# Fitting a nanobody to a DUF4440 protein

A leucine on one of the target's helices lay within reach of two loops of our starting nanobody, with charged side chains nearby. That target was a DUF4440 domain-containing protein from Bacteroidota. Every structure and binding effect here was predicted by computer, and none was measured.

Target sequence: MKKVHYFVVIFIMISISGYCQSKQQKEVTAAVELLKRGIVDADKGLLGSITADQLVYGHSNGKVQNKSEFISEILDTKTMDYSSIDLSDQTIQISGNAAVVHCIYSAETISKGAPGHLKIGVMLIWQKQHGAWKLLARQAYKV

Starting nanobody: QVQLQESGGGLVQAGGSLRLSCAASGNIPSVDVMGWYRQAPGKEREFVAAIIWGRTTLYADSVKGRFTISRDNAKNTVYLQMNSLKPEDTAVYYCASLESRYWGQGTQVTVSS

The predicted pose of the binder on its target:
């Protein structure tokens, strides 16, 4: 009787945990897509909603931006306009209210009228804040 | 093709409430992100709220705590509950499928002082 109840409880907890993990992975995937959308569309409100107030946004050249600096740069489409962003080799690791996303980031850009292409490795750190996944940190590196 | 149709707009006094609905006709991917945008006369269209697959929601700072977005996948419908309305909320409200890039025709919300 007790052994059977333990086995059933363990099975239910394992199943619930697996279901929650799959659902959180889909939520983080959608948040990553919203970040891409915000960058490509230069959408101030969306970018403000998907990023944490404490955002640390590191570039492959060593530049580090806070939230307002990141958003301001994206909104300056005369200097750099992102026409498309592709994320490949994406992995998602979730630990409680934190998620680590690693991917290869390829972007087509227009810089002062000239087409360009960017390919970098990216680590994204997401934190669930008040029920929503927010980008807490991003670090890029050269591949 | 997918069409989005908003409803529930109208005239309401400040402090009042409205519930907007957005019915989709056609197939929207179940993982698509649905959202609401608004545009006041002479202003750019601005983000209001989005709902990510499941129950994750995002809000513009100007509406946080007053507006609630929700989704009924069985009815293929997205809702925007708007409480404590202010004259500054006066705008045409648009429903959008953000990843698939479909837009509705808009519904007018007018908040009188």
């Amino acid at each position: 009787m007790k052994k059977v109840h333990y086995f059933v409880v363990i099975f239910i907890m394992i199943s619930i945990s697996g279901y929650c993990q799959s659902k959180q992975q889909k939520e983080v995937t959608a948040a990553v897509e919203l970040l891409k959308r915000g960058i490509v569309d230069a959408d101030k409100g969306l970018l403000g909603s998907i990023t944490a107030d404490q955002l640390v946004y590191g570039h492959s050249n060593g530049k580090v931006q806070n939230k307002s600096e990141f958003i301001s740069e994206i909104l300056d489409t005369k200097t750099m306009d992102y026409s498309s962003i592709d994320l490949s080799d994406q992995t998602i690791q979730i630990s409680g209210n934190a998620a680590v996303v690693h991917c290869i980031y390829s972007a087509e850009t227009i810089s002062k009228g000239a087409p360009g292409h960017l390919k970098i490795g990216v680590m994204l750190i997401w934190q669930k804040q008040h029920g929503a996944w927010k980008l807490l940190a991003r670090q890029a590196y050269k591949v | 093709q997918v069409q989005l149709q908003e409803s529930g707009g109208g005239l309401v006094q400040a402090g009042g409430s409205l519930r907007l609905s957005c019915a989709a006709s056609g197939n929207i991917p179940s993982v698509d992100v649905m959202g609401w945008y608004r545009q006041a006369p002479g202003k750019e269209r601005e983000f209001v709220a989005a709902i990510i697959w499941g129950r994750t929601t995002l809000y513009a700072d100007s509406v946080k705590g007053r507006f609630t977005i929700s989704r009924d996948n069985a009815k293929n419908t997205v809702y925007l509950q708007m409480n404590s309305l202010k004259p500054e909320d006066t705008a045409v409200y648009y429903c959008a499928s953000l990843e698939s890039r479909y837009w509705g025709q808009g519904t007018q919300v007018t908040v009188s002082s």

Numbering runs sequentially along each chain, without an antibody scheme. At the outset, the nanobody's CDR1 and CDR2 shared the target's Leu34, CDR3 faced Glu33, Arg37 and Asp41, and the framework reached Asp43, Gly45 and Leu46. Each variant was made from, and compared with, the best design so far.

## 1. Glu99→Ser

What we modeled first was Glu99→Ser in CDR3, and it appeared to impair binding. The glutamate had packed against the target's Glu33, despite their like charges, and its backbone had hydrogen-bonded to Arg37. Serine removed the charge, but this complex could not be modeled with confidence. Lost packing was one possible cause, and we kept the starting design.

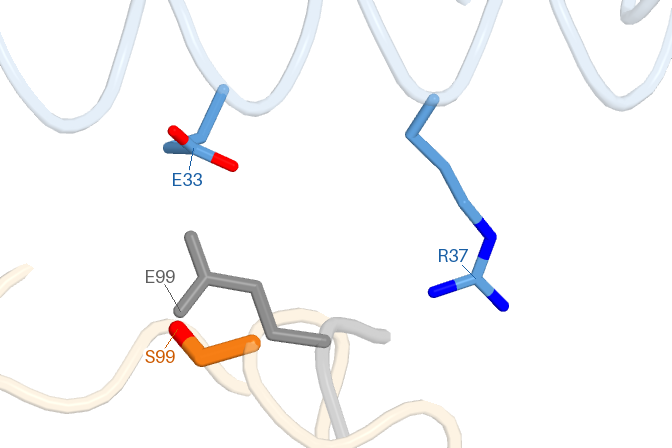
Glu99→Ser beside Glu33 and Arg37, with the old side chain in gray, the new one in orange and target residues in blue. Here and below, any dashes link polar atoms that lie close in one sampled model; a bond that most other predictions lack is treated as absent in the text.

## 2. Ser100→Leu

Variant Ser100→Leu behaved, in the prediction, much like the starting design. This CDR3 serine had only grazed the target's Arg37, and leucine found no lasting partner. Elsewhere, the binder's Leu98 gained packing on Leu34, while CDR2 lost contacts with Ala30 and Ser49. Position 100 seemed peripheral, and serine stayed.

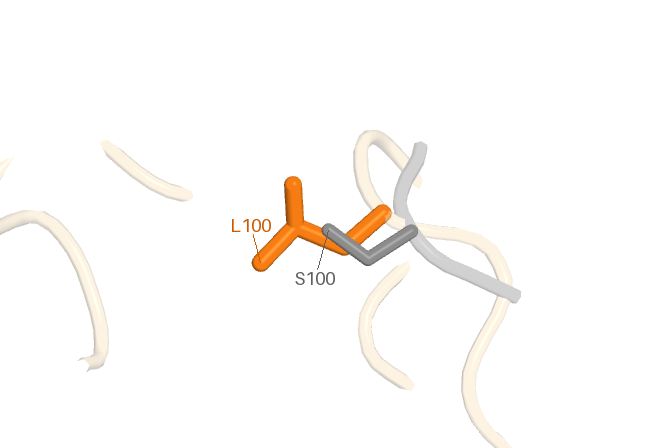
Ser100→Leu, with no target residue near enough to draw.

## 3. Ile52→Leu

Our model suggested that Ile52→Leu in CDR2 hindered recognition of the target. Isoleucine had rested on the target's helical Ala30 and Leu34, whereas the leucine variant gave no trustworthy docked structure. These side chains are equally large but branch at different carbons, so shape may have mattered. Isoleucine was retained.

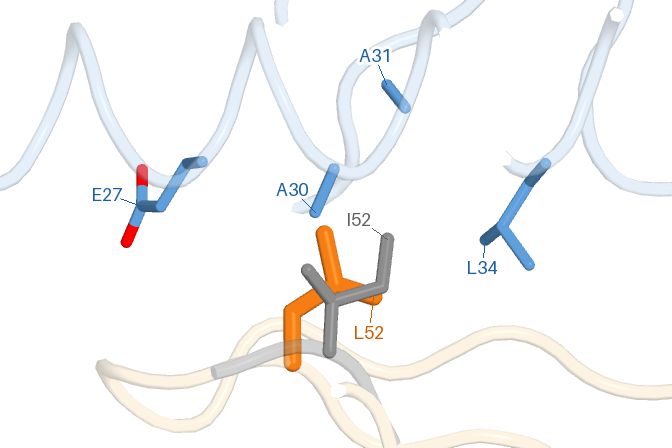
Ile52→Leu near the target's Glu27, Ala30, Ala31 and Leu34.

## 4. Thr56→Ser

Next we modeled Thr56→Ser in CDR2, and it appeared to enhance binding greatly. Threonine had hydrogen-bonded to the target's Glu27 and packed on Ala132. Serine instead bonded to the backbone of Gly131, in a target loop. The binder's Phe47 also gained packing on Ser49, and Leu98 on Leu34, although Tyr59 lost its backbone bond to Ser49.

Shedding a methyl group while keeping the hydroxyl may have let the nanobody settle more comfortably. This became the best design so far.

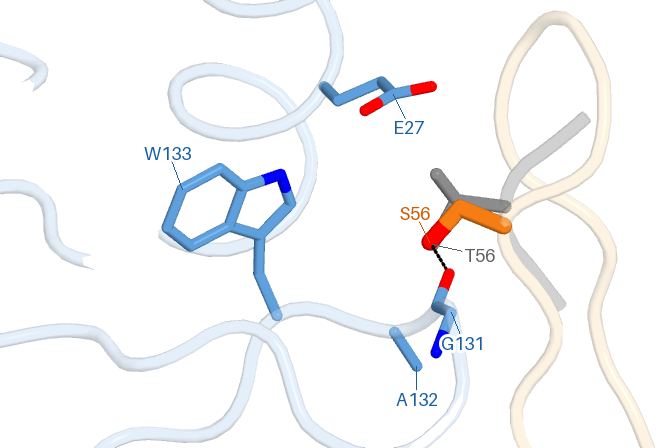
Thr56→Ser with the target's Glu27, Gly131, Ala132 and Trp133.

## 5. Leu98→Met

Variant Leu98→Met in CDR3 was predicted to bind about as well as the best design so far. Methionine preserved both the packing on the target's Leu34 and the backbone hydrogen bond to Arg37, and it also reached Leu46. Either hydrophobic side chain seemed to suit this patch. The added contact brought no clear benefit, so leucine remained.

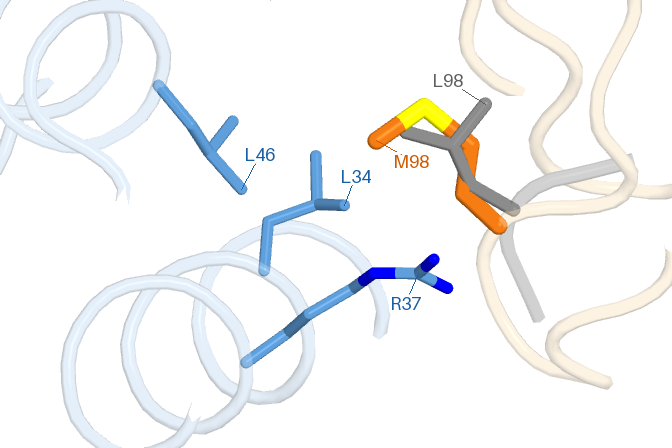
Leu98→Met among the target's Leu34, Arg37 and Leu46.

## 6. Glu99→Trp/Arg101→Tyr

The calculations suggested that Glu99→Trp/Arg101→Tyr, both in CDR3, severely hindered recognition. Where glutamate had by now only brushed the target's Ala30 and Arg37, tryptophan packed on Ala30 and Glu33. Tyrosine kept the arginine's packing on Arg37 but replaced its salt bridge to Asp41 with a hydrogen bond. The binder's Phe47 also left Ser49.

The lost charge pair or the added bulk could have been responsible. We could not separate them, and neither change was kept.

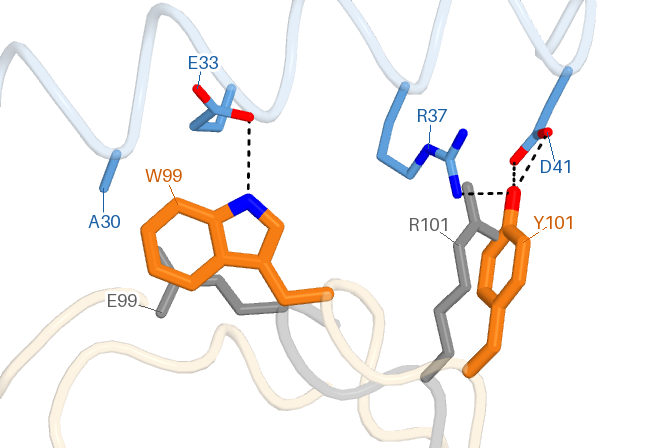
Glu99→Trp/Arg101→Tyr facing the target's Ala30, Glu33, Arg37 and Asp41.

## 7. Tyr59→Arg

Here the modeled change was Tyr59→Arg in CDR2, and it appeared to leave binding essentially unaffected. Both residues made only glancing contact with the target's Ser49. That probably explained why such different chemistry was tolerated, and tyrosine stayed.

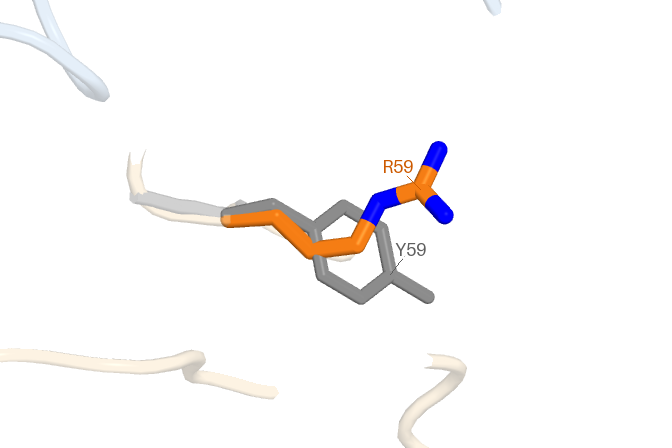
Tyr59→Arg, with no target residue close enough to be shown.

## 8. Arg101→Gly

Variant Arg101→Gly emerged as a weaker predicted binder. The CDR3 arginine had formed a salt bridge with the target's Asp41 and packed against Arg37, while glycine held no steady contact. Those interactions apparently outweighed any repulsion between the two arginines, though glycine might also have loosened the loop. We kept arginine.

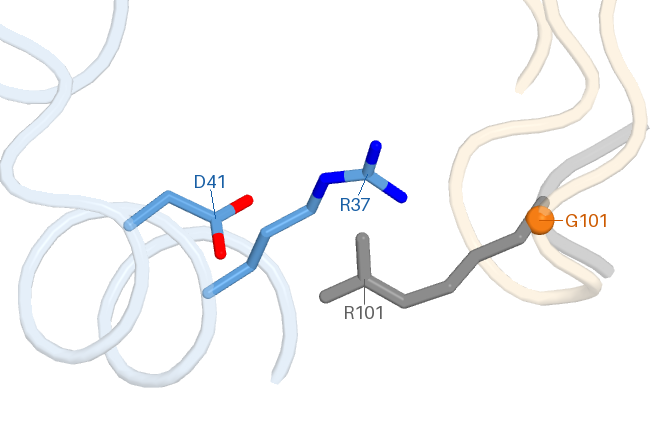
Arg101→Gly opposite the target's Arg37 and Asp41.

## 9. Val33→Leu

Our model indicated that Val33→Leu in CDR1 strongly hindered recognition. Valine had packed on the target's Leu34, and leucine touched Glu33 as well. Around it, the binder's Ser56 switched from Gly131 to Glu27, Tyr59 regained its backbone bond to Ser49, Phe47 lost Ser49, and Leu98 lost Leu34.

This largely reversed the rearrangement seen with Thr56→Ser, suggesting that the longer side chain had nudged the nanobody out of position. Valine was retained.

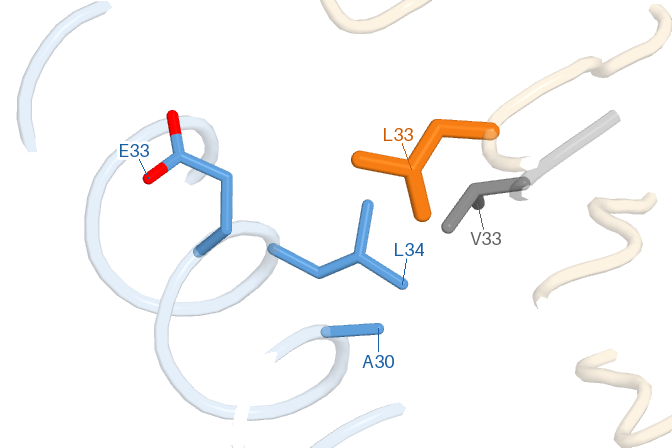
Val33→Leu against the target's Ala30, Glu33 and Leu34.

## 10. Ile52→Glu

What we modeled in this case was Ile52→Glu, and it appeared to impair binding severely. The CDR2 residue gave up the target's Leu34 and packed on Ala30 and Glu27, bringing two negative charges together. New contacts from the binder's Tyr59 to Ser49 and Glu99 to Glu33 did not compensate. Repulsion and lost hydrophobic packing plausibly both contributed, and the change was dropped.

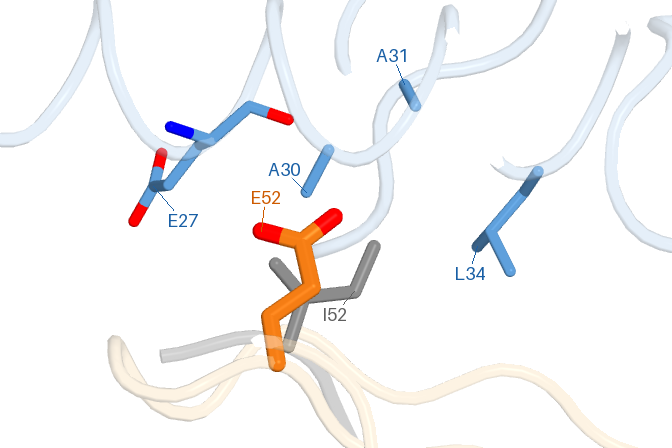
Ile52→Glu alongside the target's Glu27, Ala30, Ala31 and Leu34.

## 11. Ser56→Phe/Arg101→Tyr

Variant Ser56→Phe/Arg101→Tyr behaved as a badly compromised binder in the model. No reliable arrangement of the complex emerged, so there were no new contacts to read. Chemically, phenylalanine could not replace serine's side-chain hydrogen bonding near the target's Gly131, and tyrosine could not form a salt bridge with Asp41. Either might have been costly, and both were discarded.

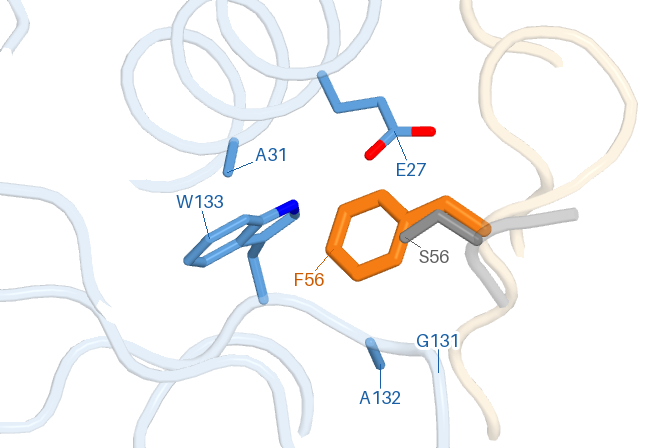
Ser56→Phe near the target's Glu27, Ala31, Gly131, Ala132 and Trp133.

## 12. Ile52→Leu/Trp53→Leu

The prediction suggested that Ile52→Leu/Trp53→Leu in CDR2 greatly hindered recognition. Leu52 still packed on the target's Leu34 and added Ala30. Leu53 lost the tryptophan's light touch on Lys23, Lys26 and Glu27, and the binder's Phe47 slipped off Ser49.

These contacts hardly explained so large a drop. Ile52→Leu had already fared poorly alone, making it a suspect, but we could not apportion the loss. Neither change went forward.

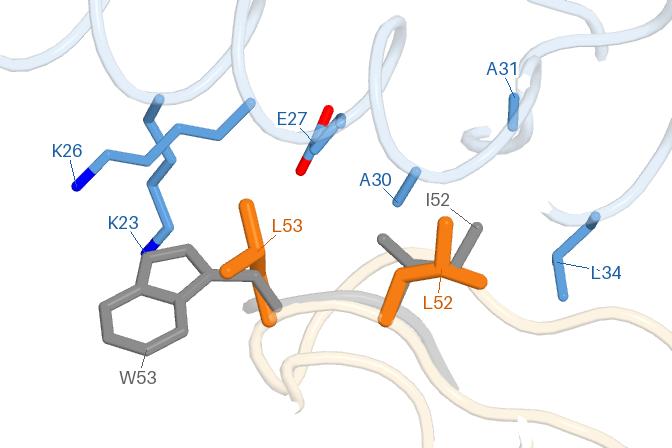
Ile52→Leu/Trp53→Leu along the target's Lys23, Lys26, Glu27, Ala30, Ala31 and Leu34.

## 13. Trp53→Thr

We then modeled Trp53→Thr alone, and it appeared to make little difference to binding. Tryptophan had skimmed the target's Lys23, Lys26 and Glu27, and threonine skimmed only Glu27. The large ring therefore seemed dispensable at this edge of the site, but with nothing gained, it stayed.

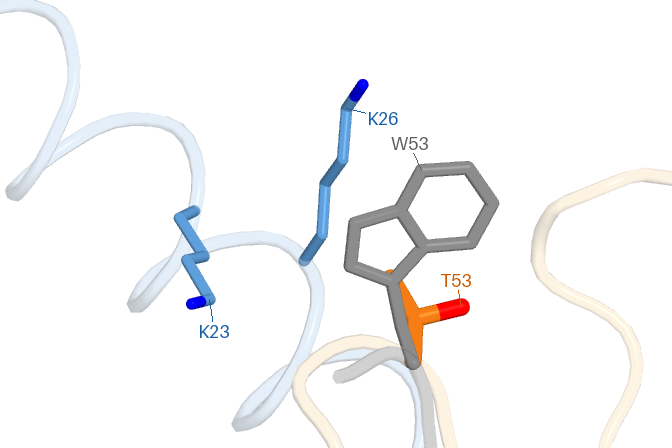
Trp53→Thr next to the target's Lys23 and Lys26.

## 14. Leu58→Tyr

Variant Leu58→Tyr in CDR2 came out as an improved binder in the prediction. Leucine had packed on the target's Ser49 and Ile50. Tyrosine kept both, extended to Leu34 and the strand residues Ala132, Trp133 and Lys134, and hydrogen-bonded to the Trp133 backbone. The binder's Ser56 gained packing on Ala132 and Glu99 returned to its like-charged neighbor Glu33, while Leu98 left Leu34.

A flat ring with a polar tip seemed well suited to spanning helices and strand. This became the best design so far.

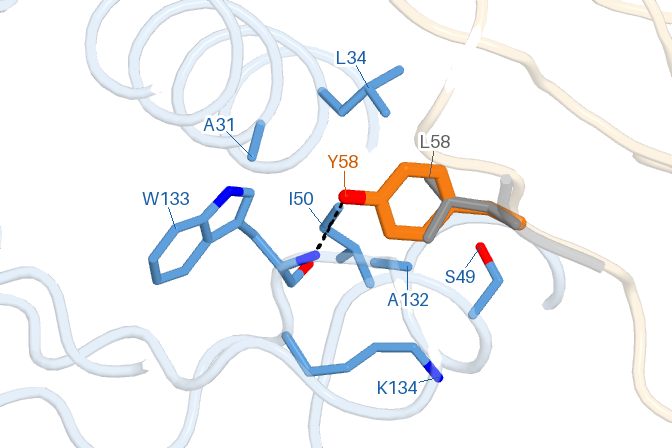
Leu58→Tyr amid the target's Ala31, Leu34, Ser49, Ile50, Ala132, Trp133 and Lys134.

## 15. Arg55→Tyr/Glu99→Leu

Our model suggested that Arg55→Tyr/Glu99→Leu enhanced recognition. In CDR2, arginine had sat near the target's positive Lys23, whereas tyrosine packed on Lys23 and Glu27. In CDR3, leucine kept the packing on Glu33 without the negative charge. The binder's Leu98 regained Leu34 but lost its backbone bond to Arg37, Trp53 left Lys23, and Tyr58 stopped packing on Trp133 while keeping its hydrogen bond.

Both changes removed a like-charge pairing while offering a surface to pack against, which might explain why this variant fared better than Glu99→Ser had. Neither was tested alone, so the credit belonged to the pair, and both were carried forward.

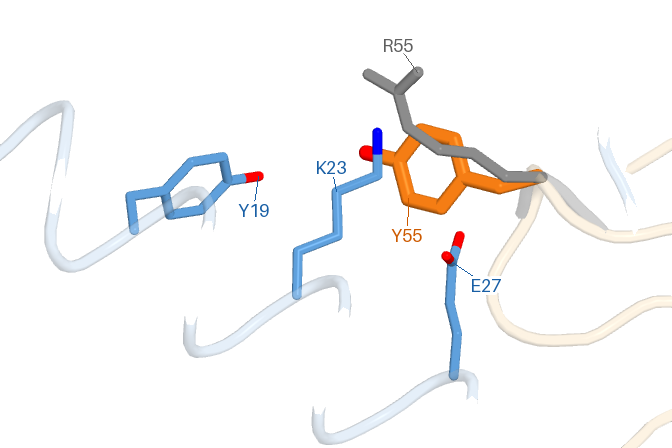
Arg55→Tyr beside the target's Tyr19, Lys23 and Glu27.

## 16. Tyr58→Trp/Leu99→Tyr

The modeled change here was Tyr58→Trp/Leu99→Tyr, and it appeared to impair binding sharply. Trp58 kept the bond to the target's Trp133 backbone and the packing on Leu34, Ser49 and Ile50, but traded Ala132 and Lys134 for Ala31. Tyr99 still packed on Glu33. The binder's Ser56 moved from Ala132 to a hydrogen bond with Glu27, Trp53 lost Lys26, and Leu98 lost Leu34.

The extra bulk may have shifted the interface, though we could not say which ring was responsible. Both changes were rejected.

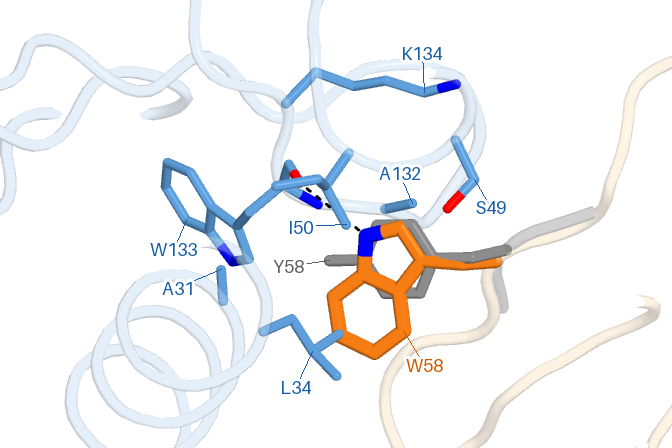
Tyr58→Trp with the target's Ala31, Leu34, Ser49, Ile50, Ala132, Trp133 and Lys134.

## The resulting design

The best design overall was variant 15, carrying Arg55→Tyr/Thr56→Ser/Leu58→Tyr/Glu99→Leu. Its interface was modeled with confidence, and its predicted binding was far better than that of the starting nanobody.

Final nanobody: QVQLQESGGGLVQAGGSLRLSCAASGNIPSVDVMGWYRQAPGKEREFVAAIIWGYSTYYADSVKGRFTISRDNAKNTVYLQMNSLKPEDTAVYYCASLLSRYWGQGTQVTVSS

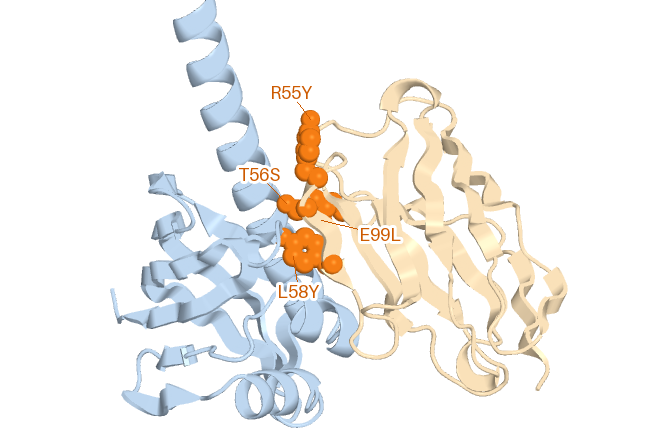
The whole final complex, with the target in pale blue, the binder in pale orange and the side chains that differ from the start as orange spheres.

## What this target wanted

The predictions favored closely fitted hydrophobic side chains on the target's helix around Ala30 and Leu34: valine at binder position 33, isoleucine at 52, and leucine or methionine at 98. Toward the target's strand, they favored a small serine at 56 and a tyrosine at 58 that bonded to the Trp133 backbone. Framework residues Tyr37 and Phe47 also contacted the target but were never varied.

At the charged margins, the models preferred Arg101 paired with the target's Asp41 and, as a combination, neutral Tyr55 and Leu99 against Lys23 and Glu33. Binder positions 53, 59 and 100 tolerated the single changes tried.

The predictions argued against leucine at 33 or 52, a negative charge at 52, and stripping back the side chain at 99 or 101. Aromatics at 56, 99 and 101, and tryptophan at 58, also warranted caution, although each appeared only in a double change. Throughout, an added contact was no guarantee of better predicted binding.